Designing a nanobody against a DUF2249 domain-containing protein from Pseudomonadota

Target sequence: MDRTLDVSALPAPEPMERILDALADLPPGDRLCVLHRREPYPLYDMLRRMGYRWEISSEDDRYRILISPVPKQQRPISRIRQQGVSRF

Starting nanobody (both chains numbered sequentially): QVQLVESGGGLVQPGGSLRLSCAASGFTLSDAFASWVRQAPGEGFEWVSSISPSGKIYDGDSAKGRFTTSRDDAKNTLYLQMSNLQPEDTGVYYCATFNDSYSRDPSSSWGQGTQVTVSS

Co-folded model of the target and the binder:
Amino acid sequence: MDRTLDVSALPAPEPMERILDALADLPPGDRLCVLHRREPYPLYDMLRRMGYRWEISSEDDRYRILISPVPKQQRPISRIRQQGVSRF
Amino acid sequence: QVQLVESGGGLVQPGGSLRLSCAASGFTLSDAFASWVRQAPGEGFEWVSSISPSGKIYDGDSAKGRFTTSRDDAKNTLYLQMSNLQPEDTGVYYCATFNDSYSRDPSSSWGQGTQVTVSS
């Protein structure tokens, strides 16, 4: 289920804080769709570190960023196989 | 000009505590999002926590219940109070910042890191 958050009218730093709050409350399996007035380059570094991926497009004079979690098996599978652990 | 310097790491026994500091210079820390990130030997980076300009704390799974992030605006310094440390917390701890500027400025700010070793 996609959840939409429109921060396009908010002044800095409110867009980033609202996005982080929404991600903290995001149910498993849901995605966050953010509408922003500019491309939020600082957000991308934070999303990567937090384990999220994103897709961005422009729509009218705004940017649409669709954020979803990166599946945890990407990292645990590689390290767990090397260490012989069978739990997943 | 922009600089982040971590300190406070060391060797500690399991169950022990440490307080890490990240002194910022060349910019006002409370204007930026600031994060603690760690790297265990041979591993990728793991996000520990972040603090927003307004002071809101965002904790990663490793921090919940054990680590407390705070910022002293008068000292322009970020802190990580760690308690009940375990061997899996061993690694180099970095602070990293970005401001909410809309520029593509590649000057990401990272410190040199401080080593935390939890070993019996």
């Amino acid at each position: 289920m996609d959840r939409t958050l429109d921060v396009s009218a908010l002044p800095a730093p409110e867009p980033m804080e609202r996005i982080l709050d929404a991600l903290a409350d995001l149910p498993p399996g849901d995605r966050l769709c953010v509408l922003h007035r500019r491309e939020p380059y600082p957000l991308y570094d934070m999303l990567r570190r937090m384990g999220y991926r994103w897709e961005i497009s422009s729509e009218d004079d705004r940017y649409r960023i669709l954020i979803s979690p990166v599946p945890k098996q990407q990292r645990p599978i590689s390290r767990i196989r090397q260490q012989g652990v069978s739990r997943f | 000009q922009v600089q982040l310097v971590e300190s406070g790491g060391g060797l500690v026994q399991p169950g022990g505590s440490l307080r890490l500091s990240c002194a910022a210079s060349g910019f006002t820390l409370s204007d930026a999002f600031a994060s603690w990130v760690r790297q265990a030997p041979g591993e990728g980076f793991e996000w520990v926590s972040s603090i927003s300009p307004s002071g809101k704390i965002y904790d990663g799974d490793s921090a919940k219940g054990r680590f407390t992030t705070s910022r002293d605006d008068a000292k322009n310094t970020l802190y990580l109070q760690m308690s009940n440390l375990q061997p899996e917390d061993t690694g180099v701890y970095y602070c990293a910042t970005f401001n909410d500027s809309y520029s593509r400025d590649p000057s990401s700010s990272w410190g040199q890191g401080t080593q935390v070793t939890v070993s019996s």

All structures and binding effects described here were computed, and none was measured.

The first round introduced Asp100 to Glu and Tyr102 to Ile into the binder's CDR3, and predicted affinity was roughly conserved. The original residues had rested against target Ala12 and Arg38, respectively. The variant could not be placed reliably, leaving the tie unexplained, and the starting design remained the reference.

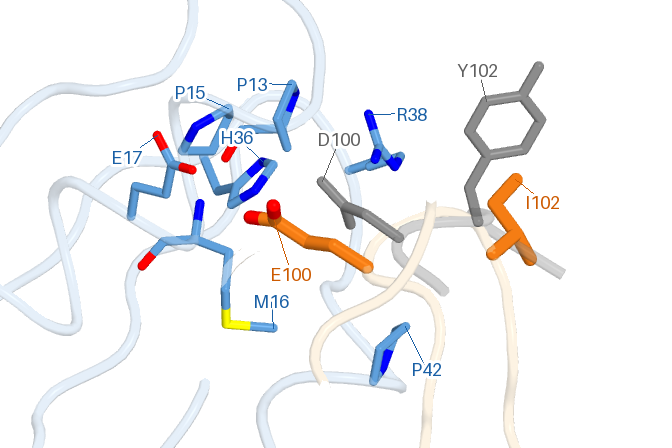
Asp100 to Glu and Tyr102 to Ile on the earlier pose near target Pro13 and Arg38, with old side chains gray, new ones orange and target residues blue. Throughout, dashed lines are the polar contacts of just the one model drawn; the text follows the consensus of the predictions, so the two can differ.

With Tyr102 to Asp and Arg104 to Asp, modelled affinity about matched the reference. In a shifted pose, Asp102 formed salt bridges with target Arg37 and Arg38, while position 104 lost its hydrogen bond and packing with target Tyr41. Gain and loss may have cancelled, and neither replacement was kept.

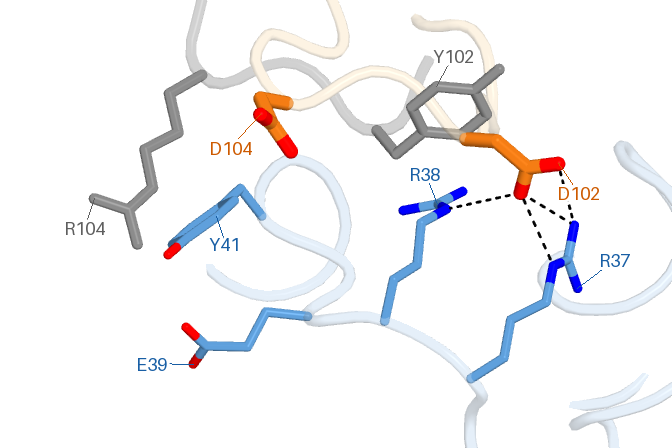
Tyr102 to Asp and Arg104 to Asp beside target Arg37, Arg38 and Tyr41.

Carrying Phe98 to Tyr and Ser101 to Leu in CDR3, the predicted complex appeared more stable. As the pose adjusted, Tyr98 kept the packing on target Pro42 and Met46, left Met16 and hydrogen-bonded to Asp45. Leu101 lay against target Pro13 and Met16, where serine had made no lasting contact. The new bond and the added nonpolar contact could both have helped, and the pair entered the reference.

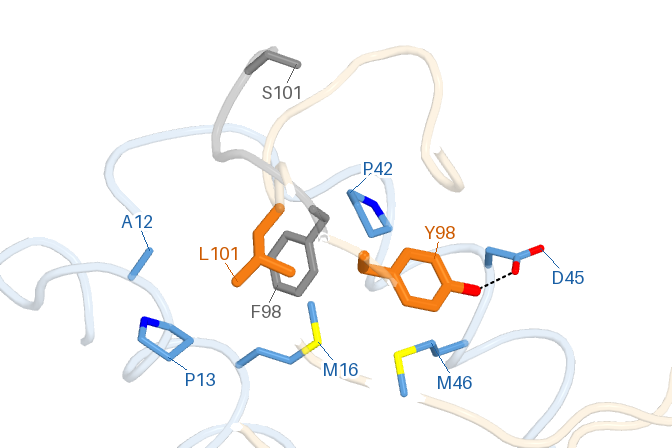
Phe98 to Tyr and Ser101 to Leu with target Pro13, Met16, Pro42, Asp45 and Met46.

Gly55 to Gln and Tyr58 to Trp, in CDR2, were predicted to enhance affinity. The pose moved, and position 55 lost a backbone hydrogen bond with target Gln83. Trp58 retained the contacts with target Leu20 and Asp21, including the hydrogen bond, and exchanged Ile77 and Arg79 for Glu17. Its broad ring, still a hydrogen-bond donor, plausibly suited this helix face. Both replacements were kept.

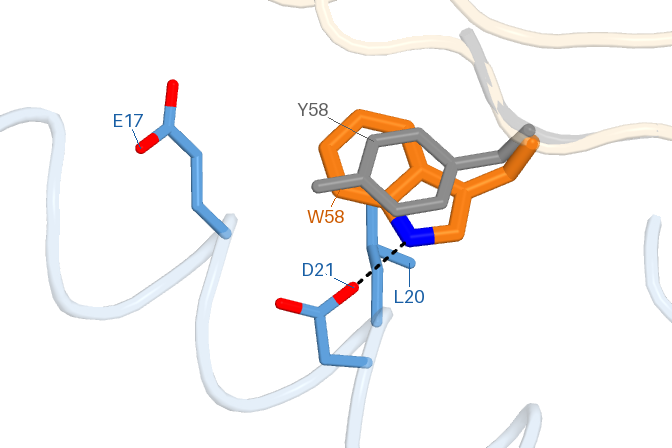
Tyr58 to Trp against target Glu17, Leu20 and Asp21, with the old binder laid onto the new pose.

Phe33 to Tyr in CDR1, together with Tyr98 to Leu, left predicted affinity about level. Tyr33 stayed on target Met16 and Leu20 but traded Pro13 and Glu17 for Met46. Leu98 preserved the packing without the bond to target Asp45. New framework hydrogen bonds in the shifted pose may have compensated, and the reference stood.

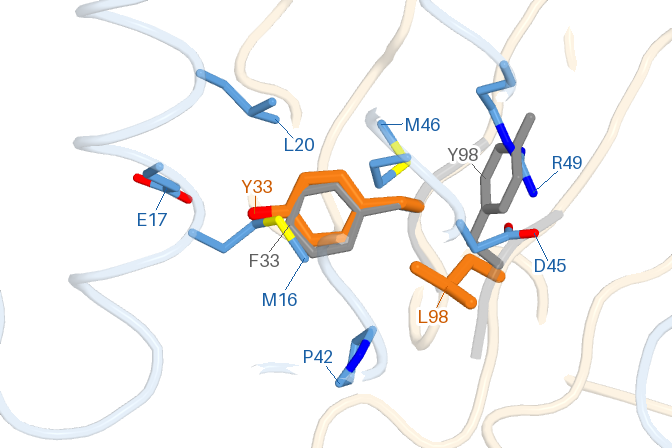
Phe33 to Tyr and Tyr98 to Leu near target Met16, Leu20, Asp45 and Met46, with the old binder on the new pose.

With Ser50 to Glu in CDR2, computed affinity fell far below the reference. Serine had only grazed target Met46, and the variant had no dependable pose. A larger, charged side chain probably fitted poorly beside this nonpolar surface. Ser50 stayed.

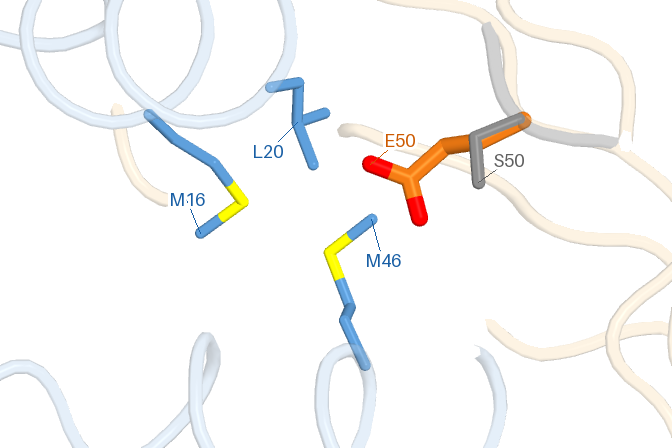
Ser50 to Glu on the earlier pose near target Met16, Leu20 and Met46.

Carrying Tyr102 to Asn, the modelled complex appeared more stable. Tyrosine had leaned on target Ala12 and Arg38, whereas asparagine just brushed His36 and Arg38. Elsewhere, binder Leu101 reached target Leu43 and binder Trp110 hydrogen-bonded to target Asp45, though binder Arg104 lost its packing on target Tyr41. The smaller residue may have let its neighbours settle, and it joined the reference.

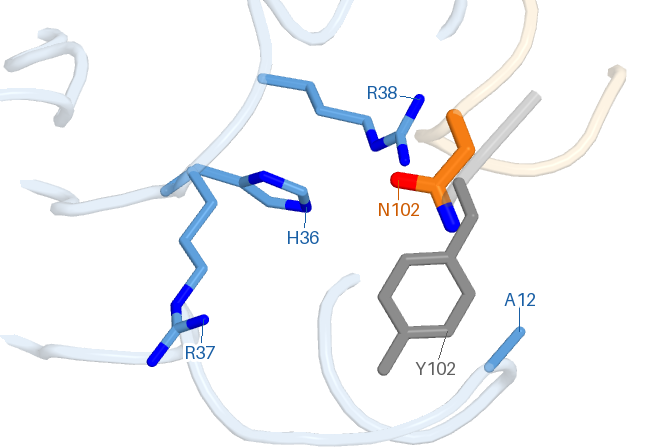
Tyr102 to Asn beside target Ala12, His36 and Arg38.

Trp58 to Phe, Leu101 to Val and Asn102 to Asp were together predicted to reduce affinity sharply. The pose shifted, and Phe58, lacking a donor, lost the hydrogen bond to target Asp21 as well as contact with Glu17. Leu101 had nestled among target Pro15, Met16, His36, Pro40, Pro42 and Leu43, but neither the shorter Val101 nor Asp102 held any steady contact. The blame could not be divided, and all three were dropped.

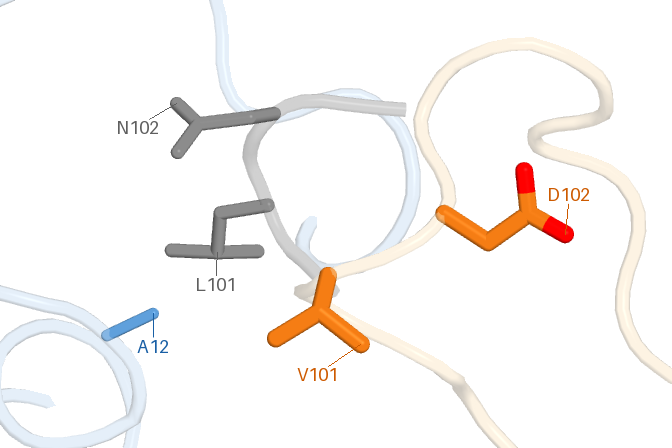
Leu101 to Val and Asn102 to Asp near target Ala12, with the old binder on the new pose.

Introducing Pro53 to Trp in CDR2 and Tyr98 to Phe severely compromised predicted affinity. Trp53 touched target Pro13 as proline had, and Phe98 added target Arg49 to the packing on Asp45 and Met46. The pose moved, however, and binder Trp47 lost its backbone bond with target Arg49. These contacts did not clearly explain so large a fall, and the pair was discarded.

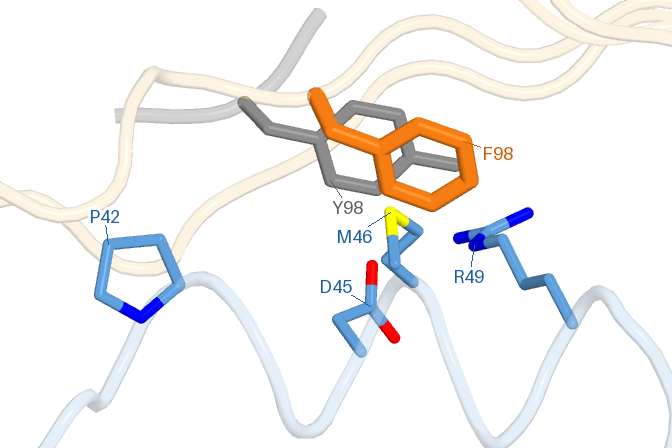
Tyr98 to Phe among target Pro42, Asp45, Met46 and Arg49.

With Ser52 to Pro in CDR2, expected affinity dropped steeply, and no reliable pose emerged. Serine had packed against target Glu17 and hydrogen-bonded to it. Proline cannot donate that bond and may also have distorted the loop, so Ser52 was retained.

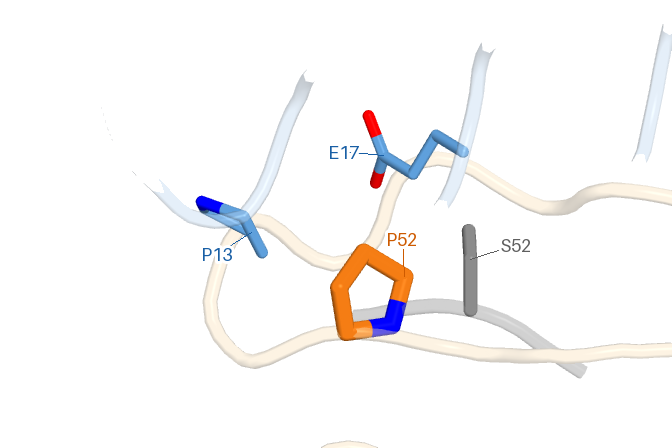
Ser52 to Pro near target Pro13 and Glu17.

Carrying Lys56 to Tyr and Asp59 to Gly in CDR2, the computed complex appeared more stable. Position 56 exchanged a salt bridge with target Asp21 for packing on Glu17 and Arg79. Gly59 made a backbone hydrogen bond with target Ser78, where aspartate had had no steady partner, and the framework gained contacts with target Arg75 and Ile77. Closer engagement of the target's C-terminal stretch probably outweighed the lost bridge, and both replacements were adopted.

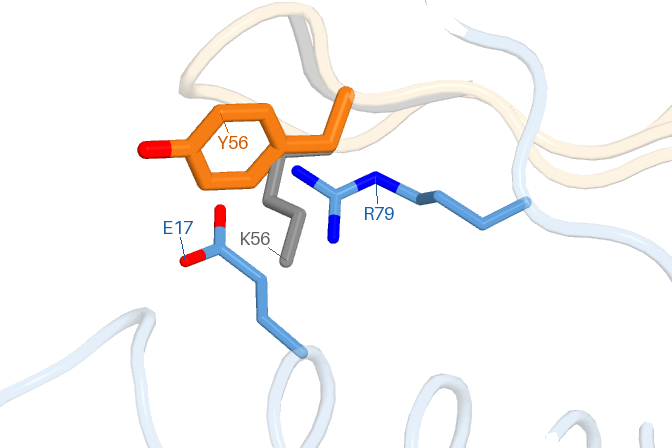
Lys56 to Tyr with target Glu17 and Arg79, the old binder laid onto the new pose.

Leu101 to Arg was predicted to reduce affinity greatly. Leucine had filled the hollow between target Pro15, Met16, Pro40, Pro42 and Leu43, with its backbone bonded to His36. Arginine kept none of these contacts, presumably because its charge was unwelcome in a nonpolar site. Leu101 stayed.

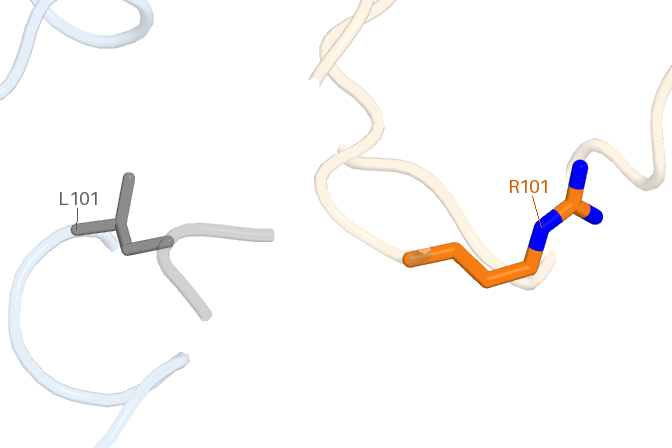
Leu101 to Arg, with the old binder on the new pose and no target residue close enough to draw.

Phe33 to Trp with Ser50 to Asn gave a much lower predicted affinity. Trp33 met the same target residues as phenylalanine (Pro13, Met16, Glu17 and Leu20), while position 50 moved from skimming target Met46 and Met50 to pressing on Leu20. The binder docked differently, suggesting that the added bulk did not fit the former arrangement. Neither was kept.

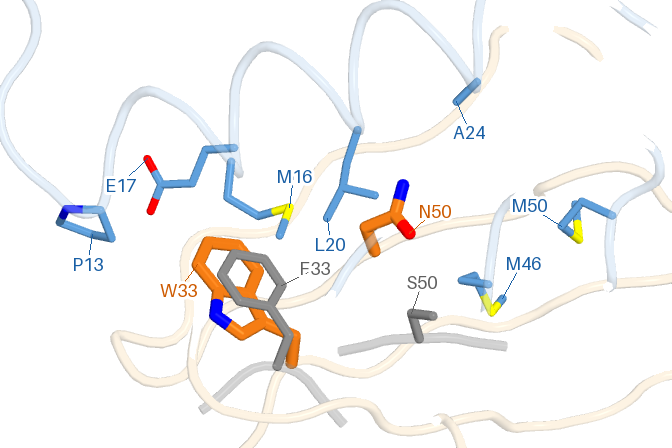
Phe33 to Trp and Ser50 to Asn near target Pro13, Met16, Glu17, Leu20 and Met46.

With Leu29 to Phe in CDR1, Asn99 to Gly and Arg104 to Asp, modelled affinity rose above the reference. Position 29 still had no stable contact, and position 99 still only grazed target Met16 and Pro42. Asp104 formed a salt bridge with target Arg38, where two like charges had faced each other. This may have helped despite some lost backbone bonds elsewhere, but it was not isolated, and Asp104 had made no such bridge in the second round. All three were carried forward.

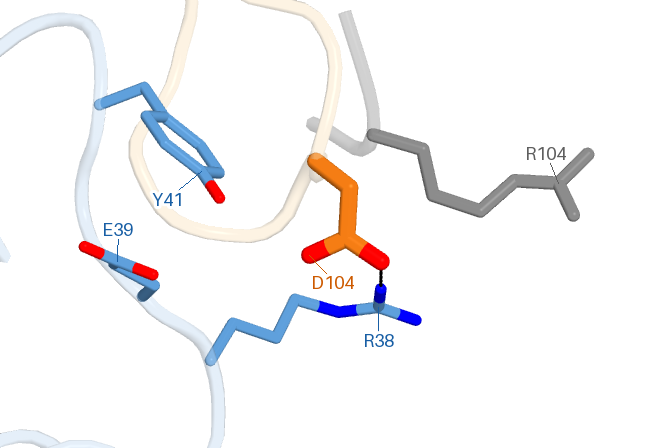
Arg104 to Asp beside target Arg38, Glu39 and Tyr41.

Carrying Phe33 to Ile and Ser52 to Asn, the predicted complex appeared far less stable. Ile33 kept three contacts but no longer reached target Leu20. Asn52 preserved the bond to target Glu17, yet binder Ser54 lost its own as the pose shifted. Either replacement might have disturbed the fit on this helix, and both were set aside.

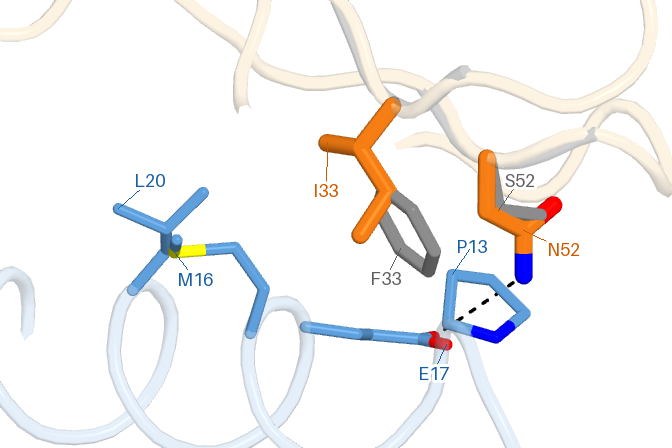
Phe33 to Ile and Ser52 to Asn by target Pro13, Met16, Glu17 and Leu20, with the old binder on the new pose.

Asp100 to Val and Ser103 to Lys, in CDR3, were predicted to weaken binding greatly. Asp100 had rested on target Ala12, and Ser103 had lightly touched target Arg38. Lysine might have repelled that arginine, but without a trustworthy pose this remained conjecture. The reference was unchanged.

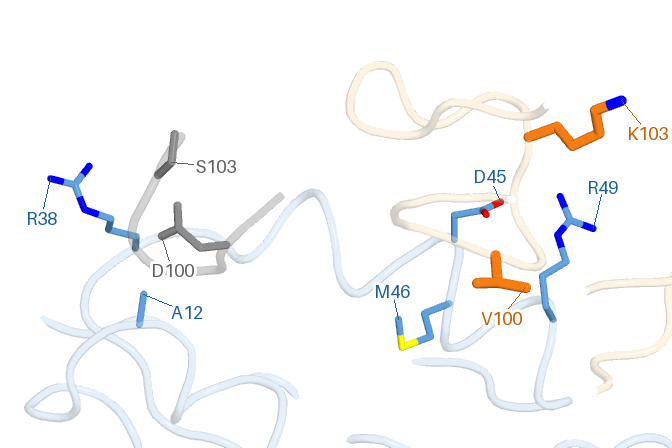
Asp100 to Val and Ser103 to Lys on the earlier pose near target Ala12 and Arg38.

Introducing Tyr98 to Lys, Leu101 to Glu and Asp105 to Phe left predicted affinity far lower, with no credible pose. Tyr98 and Leu101 had both packed around target Pro42, which Asp105 had only skimmed. Placing two charges on this largely nonpolar surface was a likely cause, and none of the three was retained.

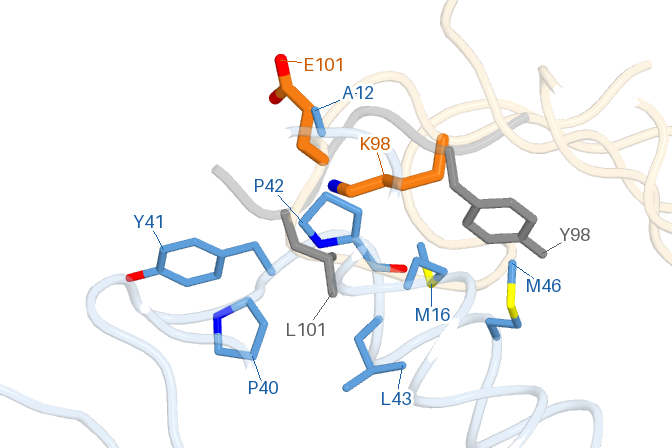
Tyr98 to Lys and Leu101 to Glu on the earlier pose near target Met16, Pro42, Leu43 and Met46.

The best design overall came from the fourteenth round, with a confidently modelled interface and predicted binding far better than at the start. Its new residues were Phe29, Gln55, Tyr56, Trp58, Gly59, Tyr98, Gly99, Leu101, Asn102 and Asp104.

Final sequence: QVQLVESGGGLVQPGGSLRLSCAASGFTFSDAFASWVRQAPGEGFEWVSSISPSQYIWGGDSAKGRFTTSRDDAKNTLYLQMSNLQPEDTGVYYCATYGDLNSDDPSSSWGQGTQVTVSS

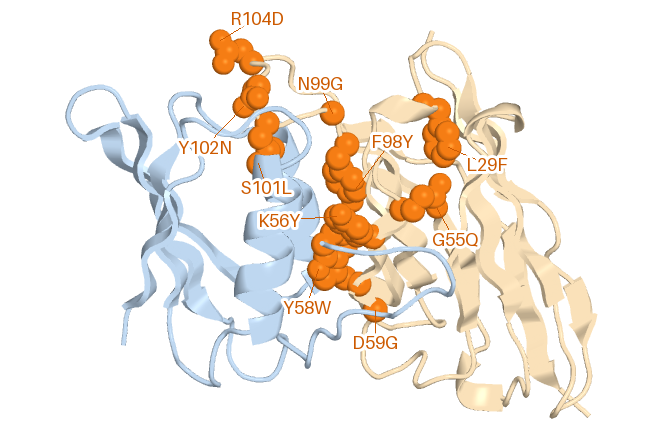
The final complex, with the target pale blue, the binder pale orange and side chains that differ from the start as orange spheres.

The predictions favored nonpolar packing edged by hydrogen bonds. In CDR3, this meant leucine at 101 in the target's hollow around Met16, Pro42 and Leu43, and tyrosine at 98 over target Pro42 and Met46, bonded to Asp45, although leucine at 98 was tolerated in one pairing. A small polar asparagine at 102 suited target His36, and an acidic residue at 104 complemented target Arg38.

Along the target's Met16 to Asp21 helix, the models preferred phenylalanine at 33, serines at 52 and 54 bonding to Glu17, and tryptophan at 58 covering Leu20 and bonding to Asp21. Binder Tyr56, Ile57 and Gly59 engaged the target's C-terminal stretch, partly through backbone bonds, while framework Phe45, Trp47 and Trp110 covered target Arg49.

The clearest things to avoid, each tested alone, were arginine at 101, glutamate at 50 and proline at 52. Combinations that shortened or charged position 101, enlarged 50 or 53, or put tryptophan or isoleucine at 33 were also predicted to bind much more weakly.